Interviewer: The target is Cell division cycle protein 20: MPARPRTTLHEHSAAVKALAWCPWERHLLASGGGTADRCIKFWHGATGASLQSVHTGSQVCGLLWSPSERELLSSHGFSQNELCLWSYPRMTRLREFTGHTARVLHIALSPDGGSVVSAAADETLRFWNVFAPRGAASTRFGSAAHFAAQCGIR

The starting binder is a nanobody, numbered sequentially along its chain: QVQLVESGGGLVQAGGSLRLSCAASGFISDDNYIHWYRQAPGKEREWVAAILLLNDNTHYADSVKGRFTISRDNAKNTVYLQMNSLKPEDTAVYYCNVAVLGRGGRTDDYWGQGTQVTVSS

The two are predicted to dock like this:
Amino acid sequence: MPARPRTTLHEHSAAVKALAWCPWERHLLASGGGTADRCIKFWHGATGASLQSVHTGSQVCGLLWSPSERELLSSHGFSQNELCLWSYPRMTRLREFTGHTARVLHIALSPDGGSVVSAAADETLRFWNVFAPRGAASTRFGSAAHFAAQCGIR
Amino acid sequence: QVQLVESGGGLVQAGGSLRLSCAASGFISDDNYIHWYRQAPGKEREWVAAILLLNDNTHYADSVKGRFTISRDNAKNTVYLQMNSLKPEDTAVYYCNVAVLGRGGRTDDYWGQGTQVTVSS
Repeated sequence: MPARPRTTLHEHSAAVKALAWCPWERHLLASGGGTADRCIKFWHGATGASLQSVHTGSQVCGLLWSPSERELLSSHGFSQNELCLWSYPRMTRLREFTGHTARVLHIALSPDGGSVVSAAADETLRFWNVFAPRGAASTRFGSAAHFAAQCGIR
Repeated sequence: QVQLVESGGGLVQAGGSLRLSCAASGFISDDNYIHWYRQAPGKEREWVAAILLLNDNTHYADSVKGRFTISRDNAKNTVYLQMNSLKPEDTAVYYCNVAVLGRGGRTDDYWGQGTQVTVSS
């Protein structure tokens, strides 16, 4: 077998800075674009089909899927240096997490899913309670639980 | 429990058409995709099409784009695959599928029993 990519996807208009496979939907991939792009894009990873593109307004430096809810966390740079929690597939902004004073470069999930750590150009690590831990009933904060309860179909 | 039951398969000549149905029972949130997959003898199962229940957005593998159409009837809780301009290479068992995120992060993967489509030359 030749050592080359199975497929190449060219739709982002800046450096692709963020990448995350969804743990609960087969083949669902999210990618995030840099300053000239500012989009989260969704793909069927087996075929390369484009599923959705969402303009966020700021470069997308990190992406992390929830292990327990249909949610995606993104991290950003200028001007707010925020983390943003989205519902999937609606891509509604459920909550923003601010505090970093420079671009949020990386985010990671604890093994039990209860903590997110962010690493930023402000030389800090910050810890957040974003998602429900695996296997726990969750009321981790009001806004995400409120939106889930209002939908009535989930 | 979710159950999926496919129907509508059969034997058809190349260039012909078939419509497959996937009847769902049990609760499926509109946040889910319903997928069609197919598996030819001796080959791996391959993805064919998907529909997002929230807004009926549809997606297709390149091999079927322009020939197959996925749709649904919400009132009947049924997803369809209209297959036109059929080719012998479309011969396979066709499956519908949903992956449901349960409480605590468990993903439950539901498949129907499959329906055979045979396209003769």

Designer: Every structure and outcome here is a computed prediction, and none is a laboratory measurement.

Interviewer: What does G104V do in the binder's CDR3 loop?

Designer: It is expected to hurt. G104 only grazes the target's R134 and G135. Valine does the same and brushes P67, while binder W47 gains packing against target A49. These contacts don't explain the setback, though the loop may need glycine's flexibility. The starting design remains the parent, the design we build on.

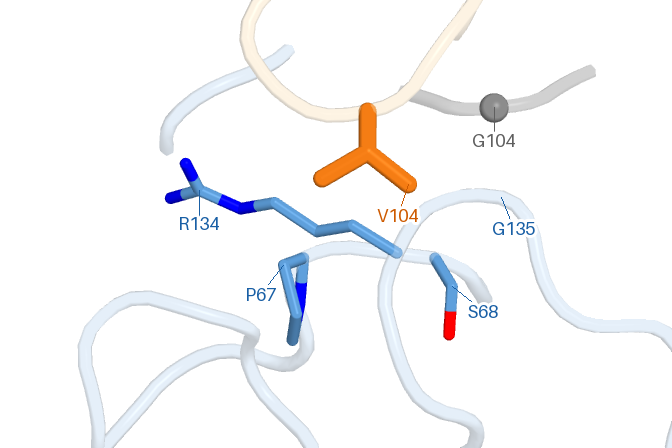
G104V is shown with the old residue in gray laid onto the new pose, the new side chain in orange, and target P67, S68, R134 and G135 in blue. In every panel, a dashed line is a polar contact in that particular model; only those that persist from model to model count as bonds in the text.

Interviewer: What about V100I with D109E, both in CDR3?

Designer: The calculation sees little difference. Isoleucine, like valine, hardly reaches target R70, and glutamate keeps the salt bridge that aspartate makes with target R26. Both side chains grow without changing character, and the parent stays.

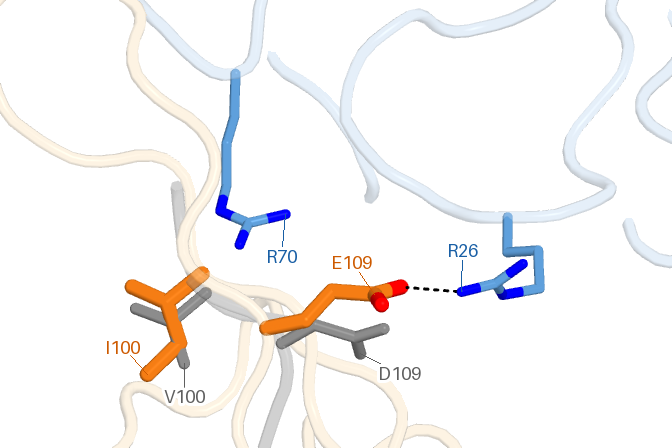
D109E and V100I are shown with target R26 and R70.

Interviewer: How does D30T in CDR1 fare alongside T107Y in CDR3?

Designer: This candidate is strongly disfavored. In the parent, D30 forms a salt bridge with target R90, and T107 rests against target W24. With both replaced, the binder has no reliable predicted placement. Lost charge or crowding by the tyrosine ring could be responsible.

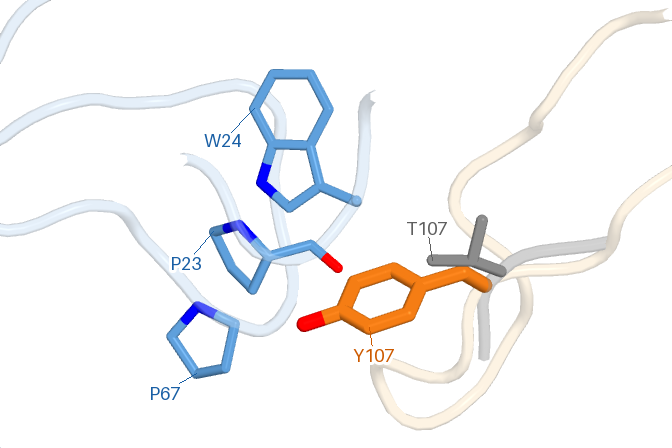
T107Y appears with the target's P23, W24 and P67.

Interviewer: And D31Q together with L101K?

Designer: They are expected to hurt badly. D31 in CDR1 lies against target R70 and P89 and pairs with R90, while L101 in CDR3 nestles among target W24, S68, E69 and R70. The new arrangement is uncertain. Removing an acid and adding a positive charge near arginines could each be costly.

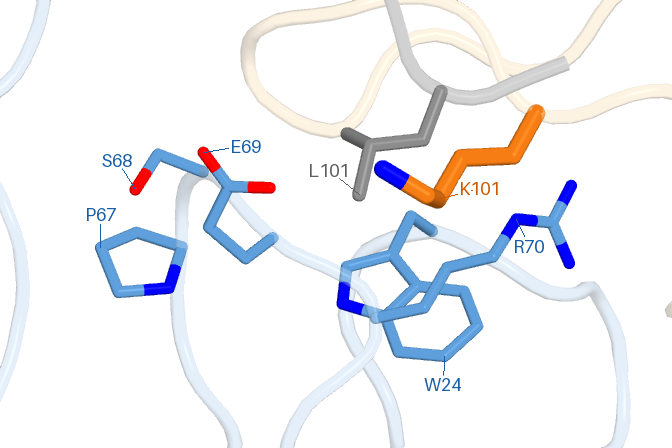
L101K is drawn with target W24, P67, S68, E69 and R70.

Interviewer: What does D109E do alone?

Designer: It comes out about even with the parent. The salt bridge to target R26 persists, suggesting that either acid can reach it. The backbone of binder A99 gains a hydrogen bond to target R70 without evident benefit, and the parent is unchanged.

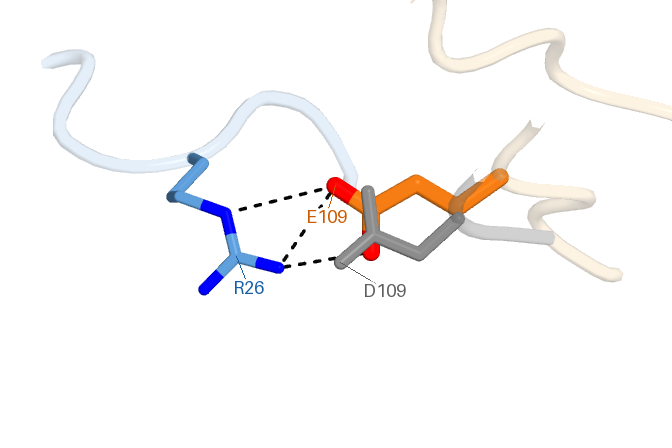
D109E is shown with target R26.

Interviewer: Suppose L101F is combined with D109S?

Designer: The calculation heavily disfavors that pair and cannot place the binder with confidence. Phenylalanine may fit poorly where leucine meets target W24 and the S68 to R70 stretch, and serine lacks the charge for a salt bridge with target R26. Their effects can't be separated.

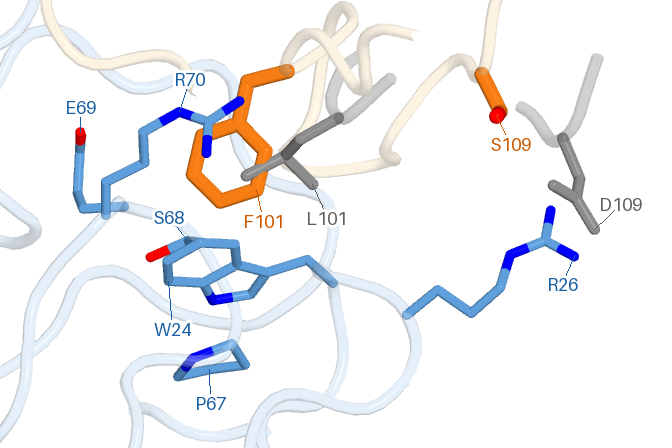
L101F and D109S appear with target W24, R26 and P67 through R70.

Interviewer: What happens with D31I plus L54A in CDR2?

Designer: Together they are expected to hurt a great deal. In the parent, D31 and L54 both contact target P89 and R90. The new contacts are unclear, but isoleucine cannot pair with R90's charge, and alanine offers much less packing surface than leucine. Either loss might matter.

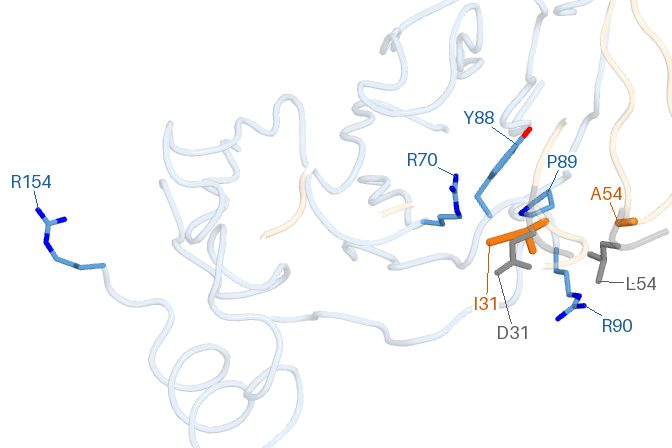
D31I and L54A are drawn with target R70, Y88, P89, R90 and R154.

Interviewer: How about F27Q in CDR1?

Designer: It is essentially neutral, so the parent stands. Neither phenylalanine nor glutamine holds a consistent contact with the target, which probably explains why a polar residue can replace the ring.

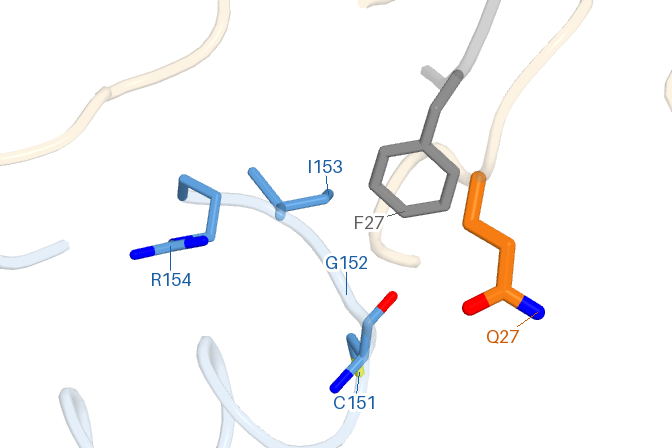
F27Q is shown with target C151, G152, I153 and R154.

Interviewer: And Y33R, in the same loop?

Designer: The calculation neither favors nor disfavors it. Y33 packs against target E25 and Y88 and hydrogen bonds to Y88. Arginine keeps a hydrogen bond there and trades the packing for a salt bridge with E25, apparently a fair exchange. Binder W47 also picks up target A49. The parent keeps its tyrosine.

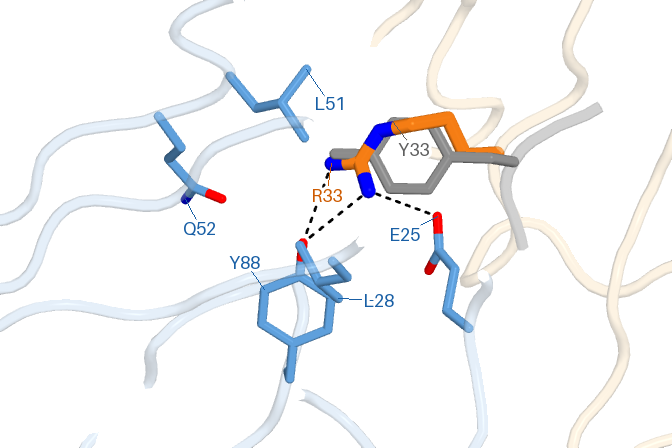
Y33R appears with target E25, L28, L51, Q52 and Y88.

Interviewer: What does the calculation make of F27I?

Designer: No real change is expected, and it isn't carried forward. Isoleucine, like phenylalanine, finds no lasting partner on the target. With aromatic, polar and aliphatic residues all comparable, this position seems to contribute little.

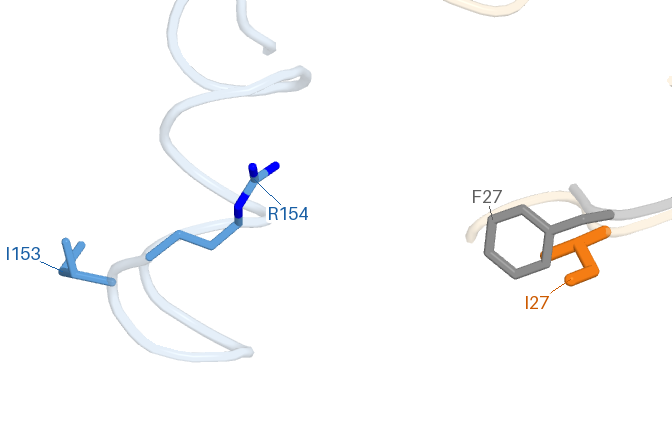
F27I is drawn with target I153 and R154.

Interviewer: What about D30F?

Designer: That substitution is expected to hurt. It removes the acid that pairs with target R90, and the binder's position becomes uncertain. Because it comes alone, it suggests that the salt bridge matters, although the bulky ring could also be a poor fit.

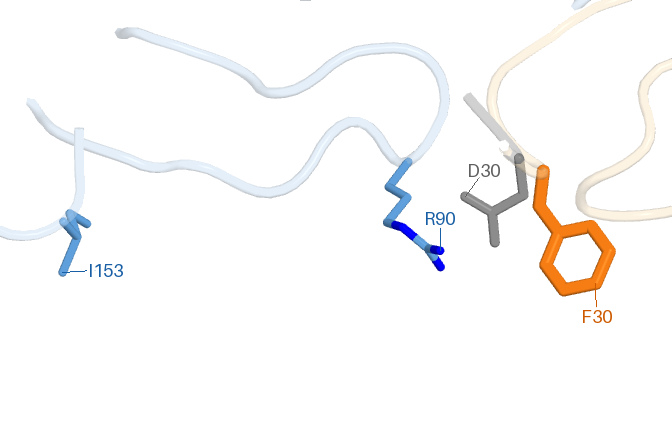
D30F is shown with target R90 and I153.

Interviewer: How does Y33G fare with T107I?

Designer: The pair is sharply disfavored, with no dependable pose. Glycine removes the side chain that meets target E25 and Y88 and may loosen CDR1, while isoleucine adds bulk where threonine meets target W24. Neither can be blamed individually.

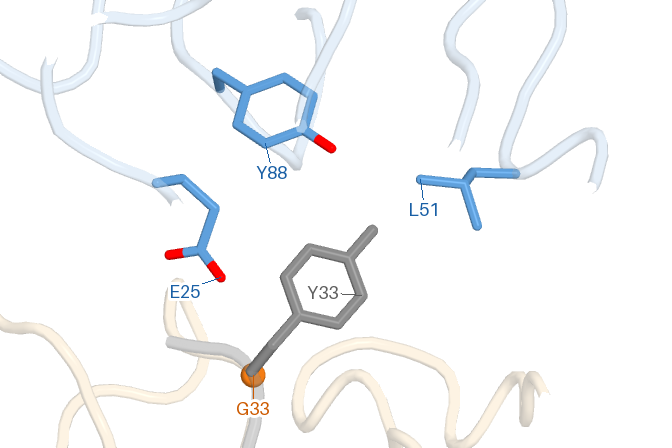
Y33G appears with target E25, L51 and Y88.

Interviewer: And H59F in CDR2, combined with D109E?

Designer: This candidate is favored by the calculation and becomes the parent, with both substitutions. F59 lies against target L51, as histidine does, and E109 keeps the salt bridge with target R26. Since D109E alone is neutral, H59F probably supplies the gain. A nonpolar ring plausibly suits that leucine, on a target strand, better than the more polar histidine.

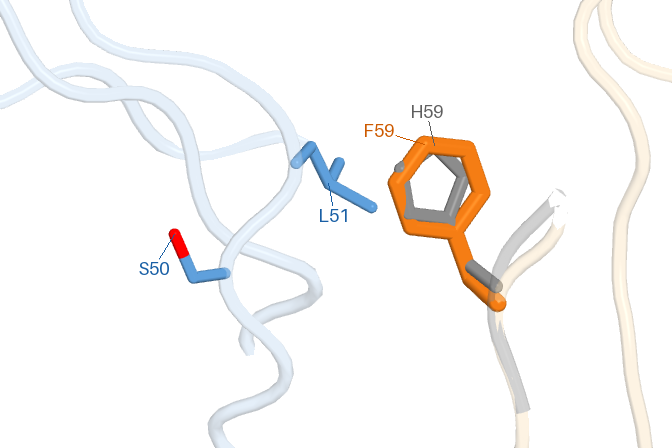
H59F is drawn with target S50 and L51.

Interviewer: On that parent, what do L101N and G105F do in CDR3?

Designer: They are expected to hurt severely. L101 packs against target W24 and S68 through R70, while G105 just skims target P67 and S68. The candidate has no trustworthy placement. Asparagine may be too polar to stand in for leucine, or phenylalanine may crowd or reshape the loop.

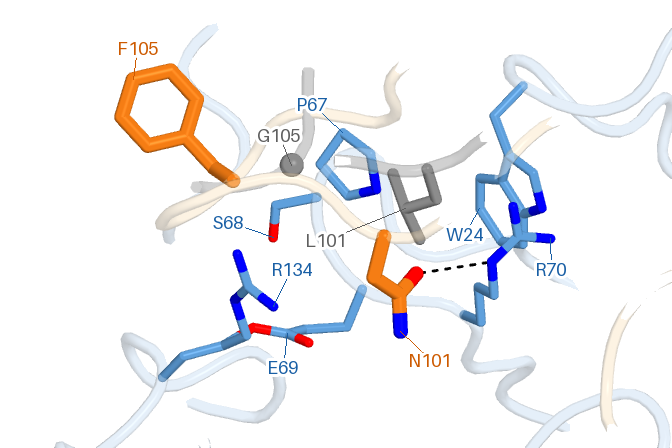
L101N and G105F are shown with target W24, P67 through R70, and R134.

Interviewer: What about L101V with T107I?

Designer: The calculation strongly disfavors them. Both parent residues lean on target W24, and after the change the contacts cannot be assigned reliably. Both replacements are hydrophobic, so shape may be the issue: valine could fall short of leucine's reach, or isoleucine could be too large at 107.

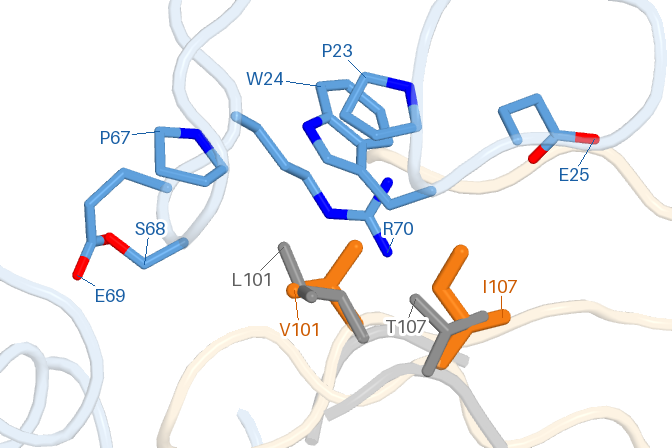
L101V and T107I appear with target P23 through E25 and P67 through R70.

Interviewer: And T107V?

Designer: It is expected to help, and it joins the parent. Valine packs against target W24, as threonine does. It has nearly the same shape, with a methyl in place of the hydroxyl, so it probably gives the tryptophan ring a more hydrophobic partner without needing much more room.

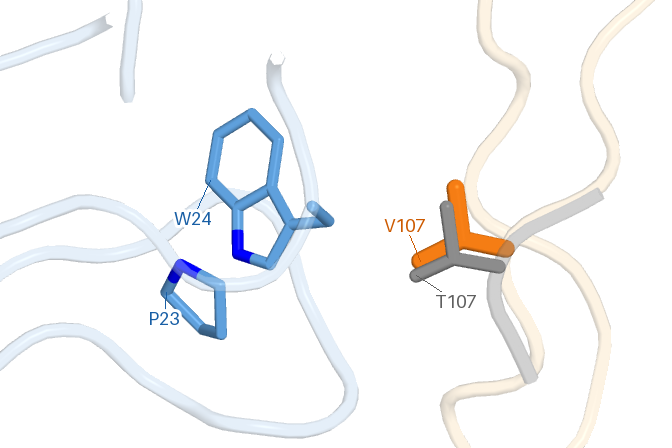
T107V is drawn with target P23 and W24.

Interviewer: How does L52I fare in CDR2?

Designer: It is heavily disfavored, so leucine stays. Isoleucine still packs against target P89, but binder L54 loses its own contact with that proline, while binder W47 gains target A49. Moving the side chain's branch closer to the backbone may shift the loop and displace L54. Even swapping isomers can disturb a neighbor.

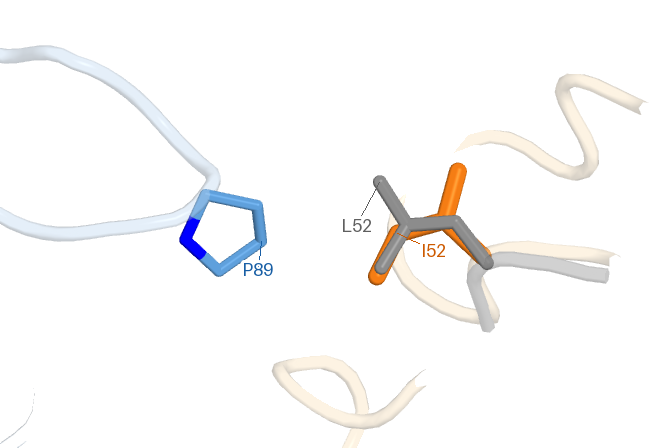
L52I is shown with target P89.

Interviewer: What happens with V100I and G102Y in CDR3?

Designer: The pair is expected to help, and both are kept. Before and after, position 100 only brushes target R70 and position 102 only brushes target S68. Binder W47 gains target A49, but that also occurs in neutral and disfavored candidates, so the contacts don't explain the gain. The earlier neutral pair containing V100I hints at G102Y, but no candidate isolates it.

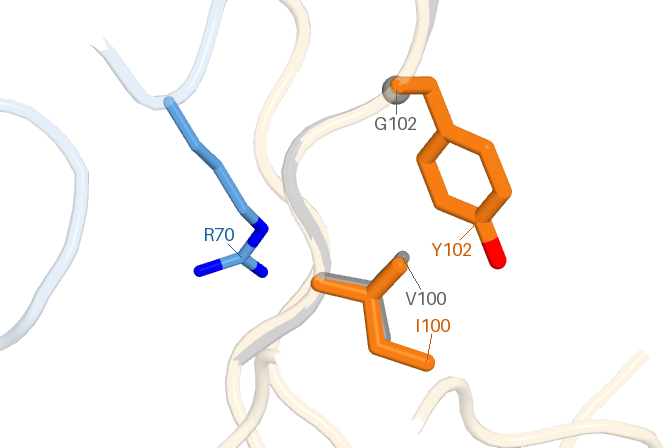
G102Y and V100I appear with target R70.

Interviewer: Which design is best overall?

Designer: It is the one carrying H59F, V100I, G102Y, T107V and D109E: QVQLVESGGGLVQAGGSLRLSCAASGFISDDNYIHWYRQAPGKEREWVAAILLLNDNTFYADSVKGRFTISRDNAKNTVYLQMNSLKPEDTAVYYCNVAILYRGGRVDEYWGQGTQVTVSS

The calculation favors it greatly over the start, though confidence in its predicted interface is only moderate. It retains the starting contacts, with added packing of binder W47 against target A49 and a hydrogen bond between the backbones of binder G104 and target G135.

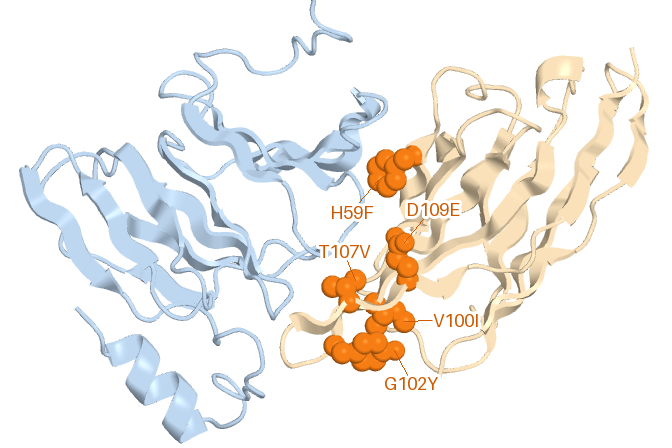
The whole final complex is shown with the target in pale blue, the binder in pale orange, and side chains that differ from the start as orange spheres.

Interviewer: So what does this target want from a binder?

Designer: The predictions favor acids facing the arginines on its loops: binder D30 and D31 for target R90, and either aspartate or glutamate at 109 for target R26. The modelled interface also keeps hydrogen bonds from binder N32 to target R70 and from binder H35 to target E25. At 33, either tyrosine or arginine can engage target E25 and Y88.

They also favor closely fitted nonpolar side chains: phenylalanine at 59 against target L51, valine at 107 against target W24, and leucines at 52 and 54 against target P89. The binder's framework W47 covers target H44, T47 and A49. Leucine at 101 looks worth preserving, since every candidate replacing it is strongly disfavored, though each carries a second substitution. Binder position 27 appears tolerant.

The calculation argues against isoleucine at 52, valine at 104 and phenylalanine at 30. On the less certain evidence of paired substitutions, it also discourages removing the acids at 31 and 109, stripping down the side chains at 33 and 54, or going larger than valine at 107.